Editing a minibinder against flavodoxin

Target, flavodoxin from Erysipelotrichaceae: MCMSKKYLIVYYSQSGNTKSAAELIQHVVDADLYEIEAQDPYPTNYKELLKRVREEMDENVDVAYKPVSIDVSSYDVIFVGTPNWGGKVALPLATFLKQQDLTGKTILPFLSHGGVGKQDIEDDLKELCPGAKVGSAYSAFQKVEEDDVEDVIAWMYQYMDRA

Starting binder: NNDEENEEEIEELFKELEELIKELEEAIDEDDEEKLKELRKKFHKIYKKAQKLISKAENKEELKEKLEKIVIKFIYVLFPQ

Backbone model:
């Protein structure tokens, strides 16, 4: 009987940094890959982006995402990729995660940040995904560079070999 | 007196981080994307140096709390890309 693990990558990306990291992980791991997109796309102007995200966070908005056809129950390990928004998971991705039952699943966070690292991302994921096993996040300043590939692989194997 | 020299260096890094937050706010207000990019790199470098020095300090819990207050200001000003 084959007992291989099934891997999923789900991510939100605003500027492409998190998308690049997700694609790197997929090149290393046989994983299904899905992007979560905001139903109403965010502006590309940084000042307008900040204003909207701040307002949504202050009002605790469940930001809608474009429909995806993902059955999370069929996966054992879920890579969750996000930019660091206010120290937390990006809002459209947070809405998606709240709607899933990830009890007993392993979540491996990866993130892009603008200067201060992962902050509360791991704790935010524990709250969004109660009953999941949230691993230590891989954290990149902006994007994962080619020289970082071996570190990403080492991070992944801490969890893949233990499963 | 290495502890006093180390703490003085850390406090100087805190001052630099706070000044950088002001410059980041100005760059955002001016829609100066290139300046914003330069300032983020500078902030990140100084932030990492501060974390490293704090981890070796005898009063590291107090210094961590001071750095956390600066990080809260940074997060309010700037989301990562």

The target site includes a helix bearing Tyr46, Leu50 and Arg54, loops around Trp85 and Gly114 to Val116, and a strand bearing Phe141. All structures and effects here are predictions from a model, with no experimental testing. Edited residues belong to the three-helix binder, and the residues they touch belong to the target.

1. Problem: Glutamate 33 has no steady target contact, while Leu36 rests against Tyr46. What follows from changing glutamate 33 to glutamine and leucine 36 to phenylalanine, both in helix 2? Solution: The variant is predicted to bind more weakly than the start. It cannot be placed reliably, so crowding by the new ring is only a guess.

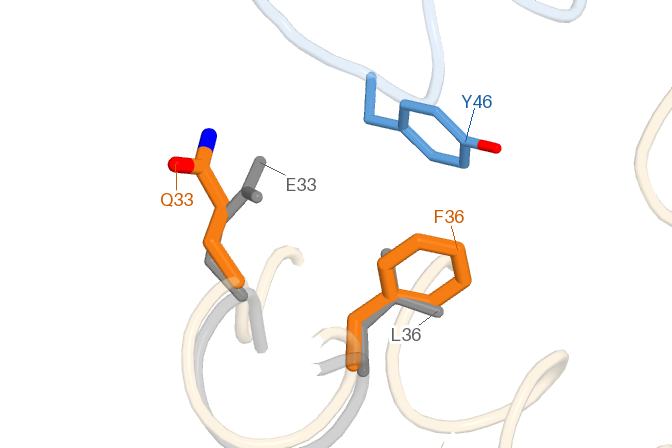
Leucine 36 to phenylalanine and glutamate 33 to glutamine, with target Tyr46; old side chains are gray, new ones orange and target residues blue. Here and below, any dashes link polar atoms that lie close in one sampled model; the discussion ignores those that don't recur across predictions.

2. Problem: Lys37, in helix 2, has no lasting partner. Does lysine 37 to aspartate matter? Solution: Predicted binding is tighter, and the edit is kept. Asp37 only grazes Gln142, and binder Arg40 loses its hydrogen bond to Tyr46, so the contacts leave the gain unexplained.

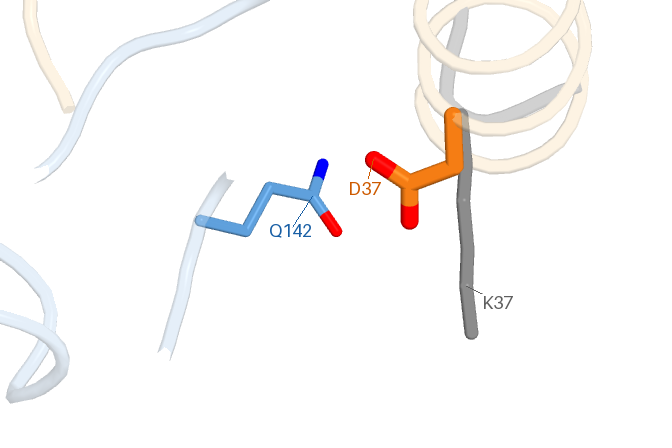
Lysine 37 to aspartate, with target Gln142.

3. Problem: Asp37 grazes Gln142, and Pro80, in the binder's tail, lies against Tyr46, Leu49, Leu50 and Trp85. What about aspartate 37 to tyrosine with proline 80 to arginine? Solution: This variant is predicted to bind far more weakly than the best design so far. Its position is uncertain, but charged arginine may suit that hydrophobic patch poorly.

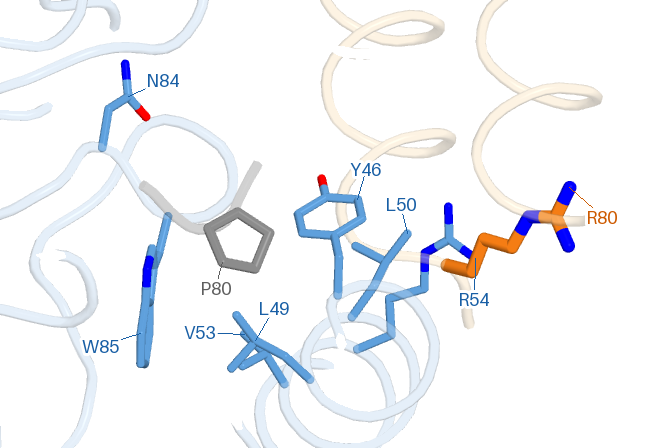
Proline 80 to arginine, overlaid on the earlier design's pose, with target Tyr46, Leu50 and Trp85.

4. Problem: Leu36 leans on Tyr46. How does leucine 36 to asparagine fare? Solution: Weaker binding is predicted. Asn36 hardly reaches Tyr46, and binder Pro80 loses contact with that ring. A small polar amide probably covers it less well than leucine.

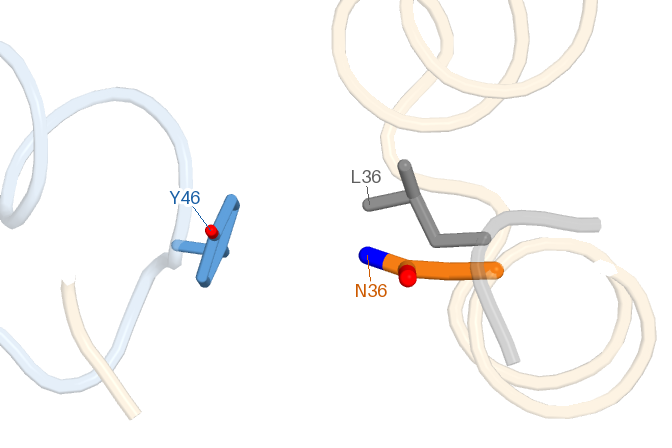
Leucine 36 to asparagine, with target Tyr46.

5. Problem: At the same contact with Tyr46, what does leucine 36 to tyrosine do? Solution: It is predicted to bind more weakly, with no dependable placement. Together, the substitutions suggest that this position prefers a medium-sized aliphatic side chain.

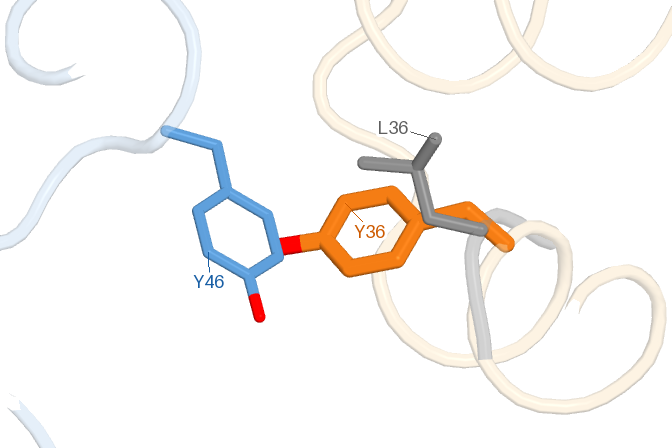
Leucine 36 to tyrosine, with target Tyr46.

6. Problem: Loop residue Asp31 brushes Asn45 and Lys47, while Lys41 in helix 2 meets Phe141. What comes of aspartate 31 to serine and lysine 41 to arginine? Solution: Predicted binding is about the same, and neither edit is kept. Ser31 hydrogen-bonds to Asn45, and Arg41 still meets Phe141, presumably offering a similar long chain.

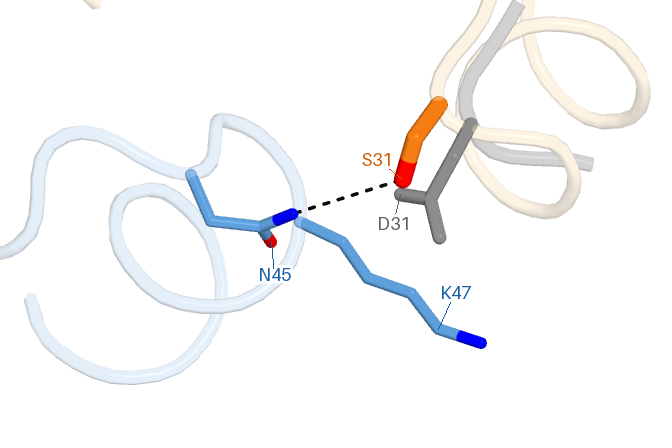
Aspartate 31 to serine, with target Asn45 and Lys47.

7. Problem: Ile28 in helix 1 touches Tyr46 and Lys47. The tail's Phe79 contacts Leu50, Val53, Arg54, Met57, Trp85 and Gly86, and its backbone bonds to Tyr46. How do isoleucine 28 to glutamine and phenylalanine 79 to isoleucine fare? Solution: The variant is predicted to bind more weakly. Gln28 retains only Tyr46, Ile79 meets Leu49, Leu50, Val53 and Trp85, and binder Phe74 leaves the Gly114 loop. Lost packing from either edit may be responsible.

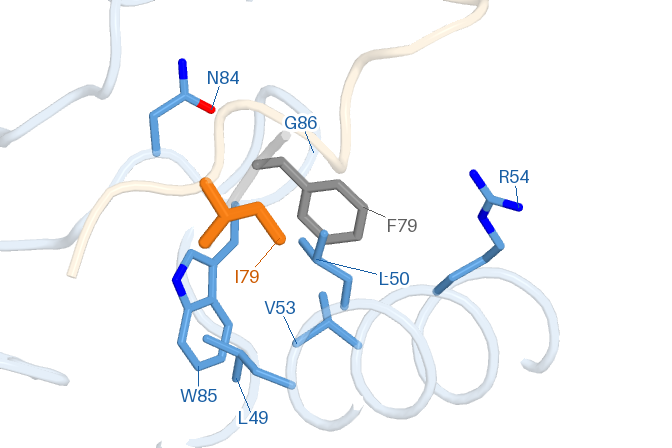
Phenylalanine 79 to isoleucine, with target Leu49, Leu50, Val53 and Trp85.

8. Problem: In helix 3, Phe74 covers Gly114 to Val116, and Ile75 touches Gly86, Val116 and Gln119. What about phenylalanine 74 to tyrosine with isoleucine 75 to asparagine? Solution: The variant is predicted to bind more tightly and becomes the best design so far. Tyr74 stays against Val116 and hydrogen-bonds to the Gly114 backbone, while Asn75 rests on Gly86. Polar groups may suit the accessible backbone of these glycine-rich loops.

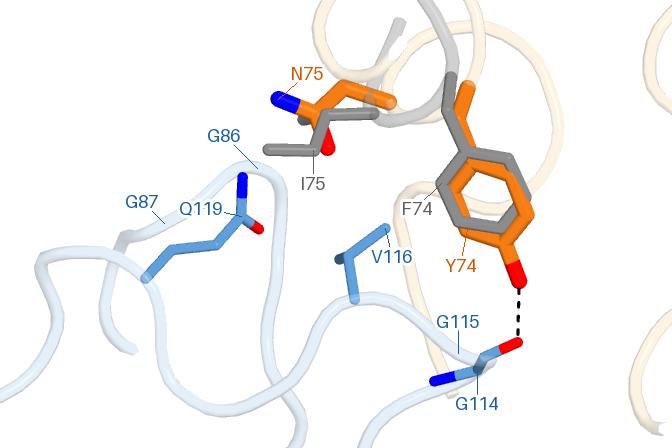
Phenylalanine 74 to tyrosine and isoleucine 75 to asparagine, with target Gly86, Gly114 and Val116.

9. Problem: Phe43 in helix 2 touches Val116, and Phe79 now meets Leu50, Val53, Met57, Trp85 and Gly86. What follows from phenylalanine 43 to valine and phenylalanine 79 to leucine? Solution: Far tighter binding is predicted, and both edits carry forward. Val43 meets Gly115, while Leu79 nestles among Tyr46, Leu49, Leu50 and Trp85, its backbone bonding to Tyr46. Binder Asn75 gains a hydrogen bond to the Gly86 backbone, though binder Tyr74 loses its bond to Gly114. Smaller side chains may let the interface settle differently, but neither edit can be credited alone.

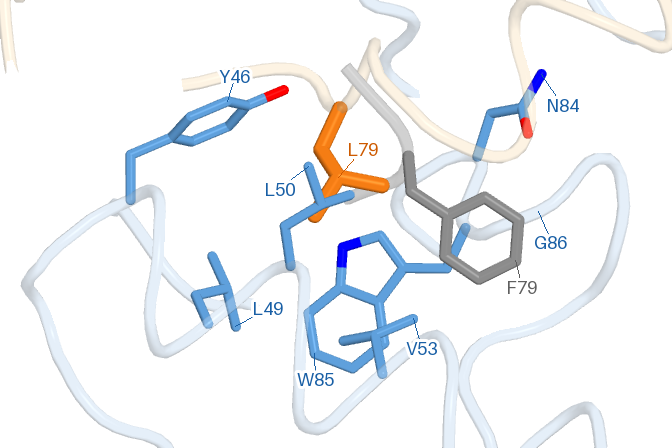
Phenylalanine 79 to leucine, with target Tyr46, Leu49, Leu50 and Trp85.

10. Problem: In the tail, Leu78 covers Gly114 to Val116, and Pro80 now sits against Pro83, Ser112 and His113. What do leucine 78 to valine and proline 80 to leucine do? Solution: The result is predicted to bind far more weakly. Val78 only skims Tyr46 and Gly114. Leu80 contacts Ser112 to Gly114 and Gln142, with a backbone bond to Trp85, but binder Gln81 loses its bond to Gln142. The tail may need leucine's reach, proline's rigidity or both.

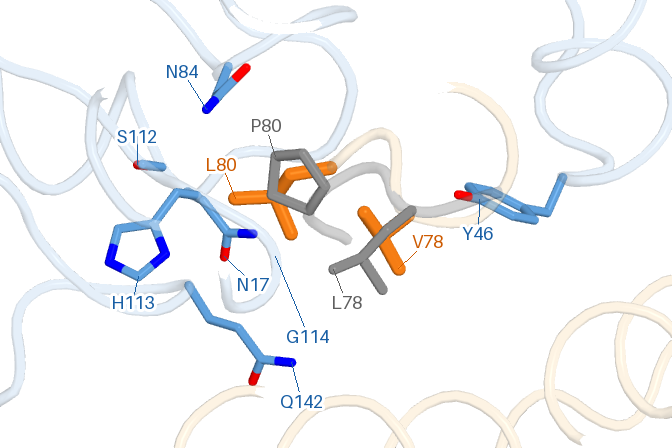
Proline 80 to leucine and leucine 78 to valine, with target Tyr46, Ser112, His113 and Gly114.

11. Problem: His44 in helix 2 touches Gly115 and Phe141, and Tyr76 in helix 3 lies along Arg54. How do histidine 44 to tyrosine and tyrosine 76 to glutamate fare? Solution: Predicted binding weakens, although Tyr44 adds contact with His113 and Glu76 forms a salt bridge with Arg54. A shifted tail may outweigh these gains, since binder Pro80 leaves Ser112 and His113 and binder Gln81 loses its bond to Gln142.

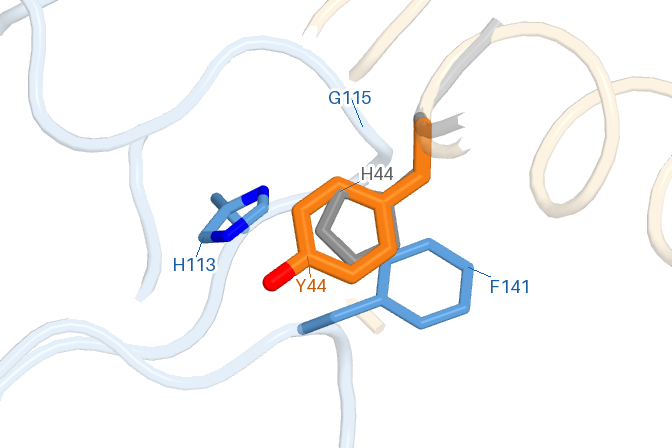
Histidine 44 to tyrosine, with target His113, Gly115 and Phe141.

12. Problem: Starting again with His44 on Gly115 and Phe141 and Tyr76 on Arg54, what about histidine 44 to leucine and tyrosine 76 to tryptophan? Solution: This variant is predicted to bind far more weakly. No reliable arrangement emerges, so contacts cannot explain the loss.

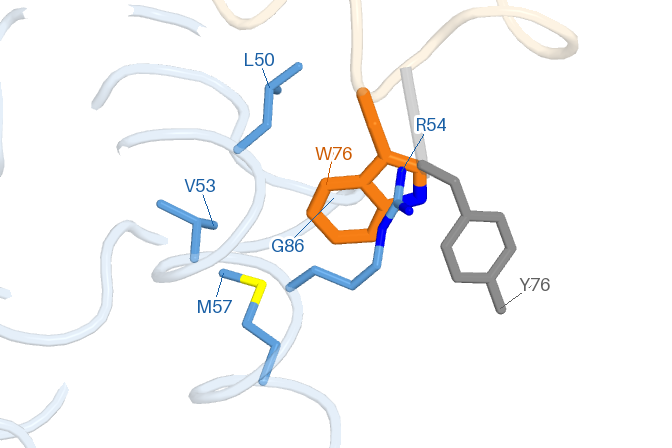
Tyrosine 76 to tryptophan, with target Val53, Arg54 and Met57.

13. Problem: Asp29 in helix 1 forms a salt bridge with Lys47, and Lys41 touches Phe141. What comes of aspartate 29 to tyrosine and lysine 41 to arginine? Solution: Predicted binding is essentially unchanged, and the edits are dropped. Tyr29 scarcely reaches Lys47, while Arg41 stays on Phe141. The salt bridge probably contributes little.

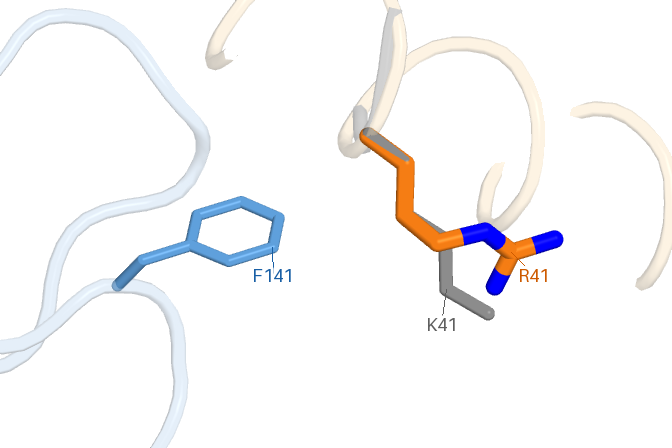
Lysine 41 to arginine, with target Phe141.

14. Problem: Ile28 rests against Tyr46, Lys47 and Leu50, and His44 against Gly115 and Phe141. What do isoleucine 28 to glutamate and histidine 44 to lysine do? Solution: Much weaker binding is predicted. The binder's placement is unresolved, but charges beside these largely nonpolar surfaces could be costly.

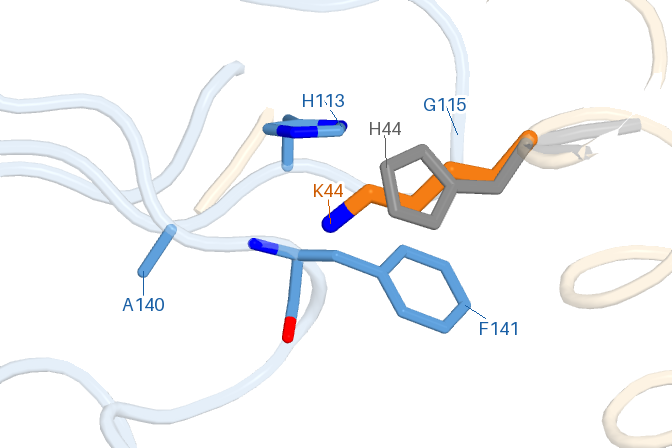
Histidine 44 to lysine, overlaid on the earlier design's pose, with target Gly115 and Phe141.

15. Problem: Tyr76 lies along Arg54. How does tyrosine 76 to glutamine fare alone? Solution: It is predicted to bind far more weakly. Gln76 hydrogen-bonds to Arg54 through both backbone and side chain, yet binder Asn75 loses its bond to Gly86, and binder Arg40 and Leu78 leave Gly114 and Gly115, respectively. Tyrosine's particular shape may help position the wider interface.

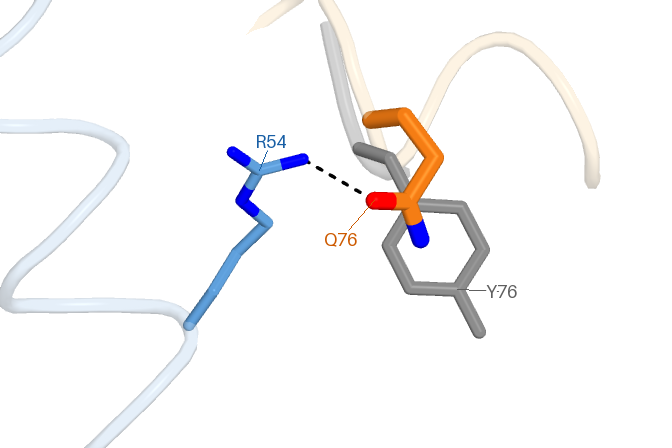
Tyrosine 76 to glutamine, with target Arg54.

16. Problem: Asp31 hydrogen-bonds to Asn45. The terminal Gln81 touches Tyr46, and its backbone bonds to Ser15 and Gln142. What about aspartate 31 to asparagine with glutamine 81 to threonine? Solution: The variant is predicted to bind about as tightly and is not kept. Asn31 only brushes Asn45, while Thr81 keeps the backbone bonds and adds hydrogen bonds to Asn17 and Gln142. Gains and losses may cancel.

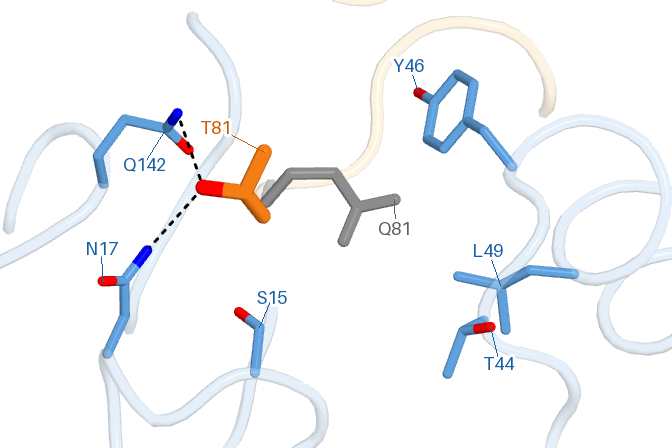
Glutamine 81 to threonine, with target Ser15, Asn17 and Gln142.

17. Problem: Tyr76 meets Arg54, and Leu79 sits among Tyr46, Leu49, Leu50 and Trp85. What follows from tyrosine 76 to valine and leucine 79 to asparagine? Solution: Predicted binding is far weaker. Val76 touches Leu50 and Arg54, while Asn79 moves to Ser112 and His113, bonding to the latter's backbone. Leaving the hydrophobic patch is a likely cost, though losing the tyrosine may also contribute.

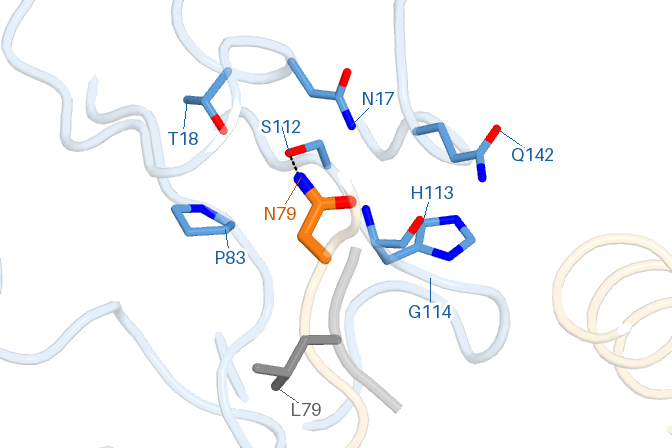
Leucine 79 to asparagine, with target Ser112 and His113.

The best design overall is variant 9, predicted to bind far more tightly than the start. It carries lysine 37 to aspartate, phenylalanine 43 to valine, phenylalanine 74 to tyrosine, isoleucine 75 to asparagine and phenylalanine 79 to leucine.

Final binder: NNDEENEEEIEELFKELEELIKELEEAIDEDDEEKLDELRKKVHKIYKKAQKLISKAENKEELKEKLEKIVIKYNYVLLPQ

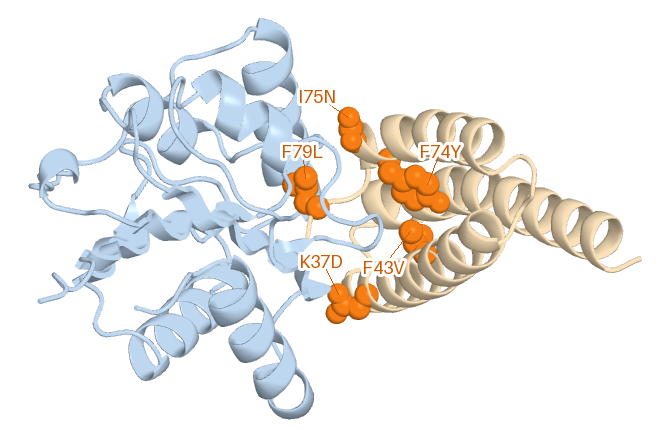
The final complex, with the target pale blue, the binder pale orange and side chains that differ from the start as orange spheres.

The predictions favor aliphatic side chains around target Tyr46: binder Ile28, Leu36 and Leu79, the last also reaching Trp85. Along the target's glycine-rich loops, they favor binder Tyr74 with Asn75, and a compact Val43 when paired with Leu79. Binder Tyr76 is best kept against Arg54, and aspartate is preferred to lysine at position 37. Binder Ile28, His44, Leu78 and Pro80 seem worth preserving, though that evidence comes only from paired edits. The predictions disfavor rings or a small amide at position 36, polar or charged replacements on the hydrophobic patches, and trading Tyr76's packing for hydrogen bonds.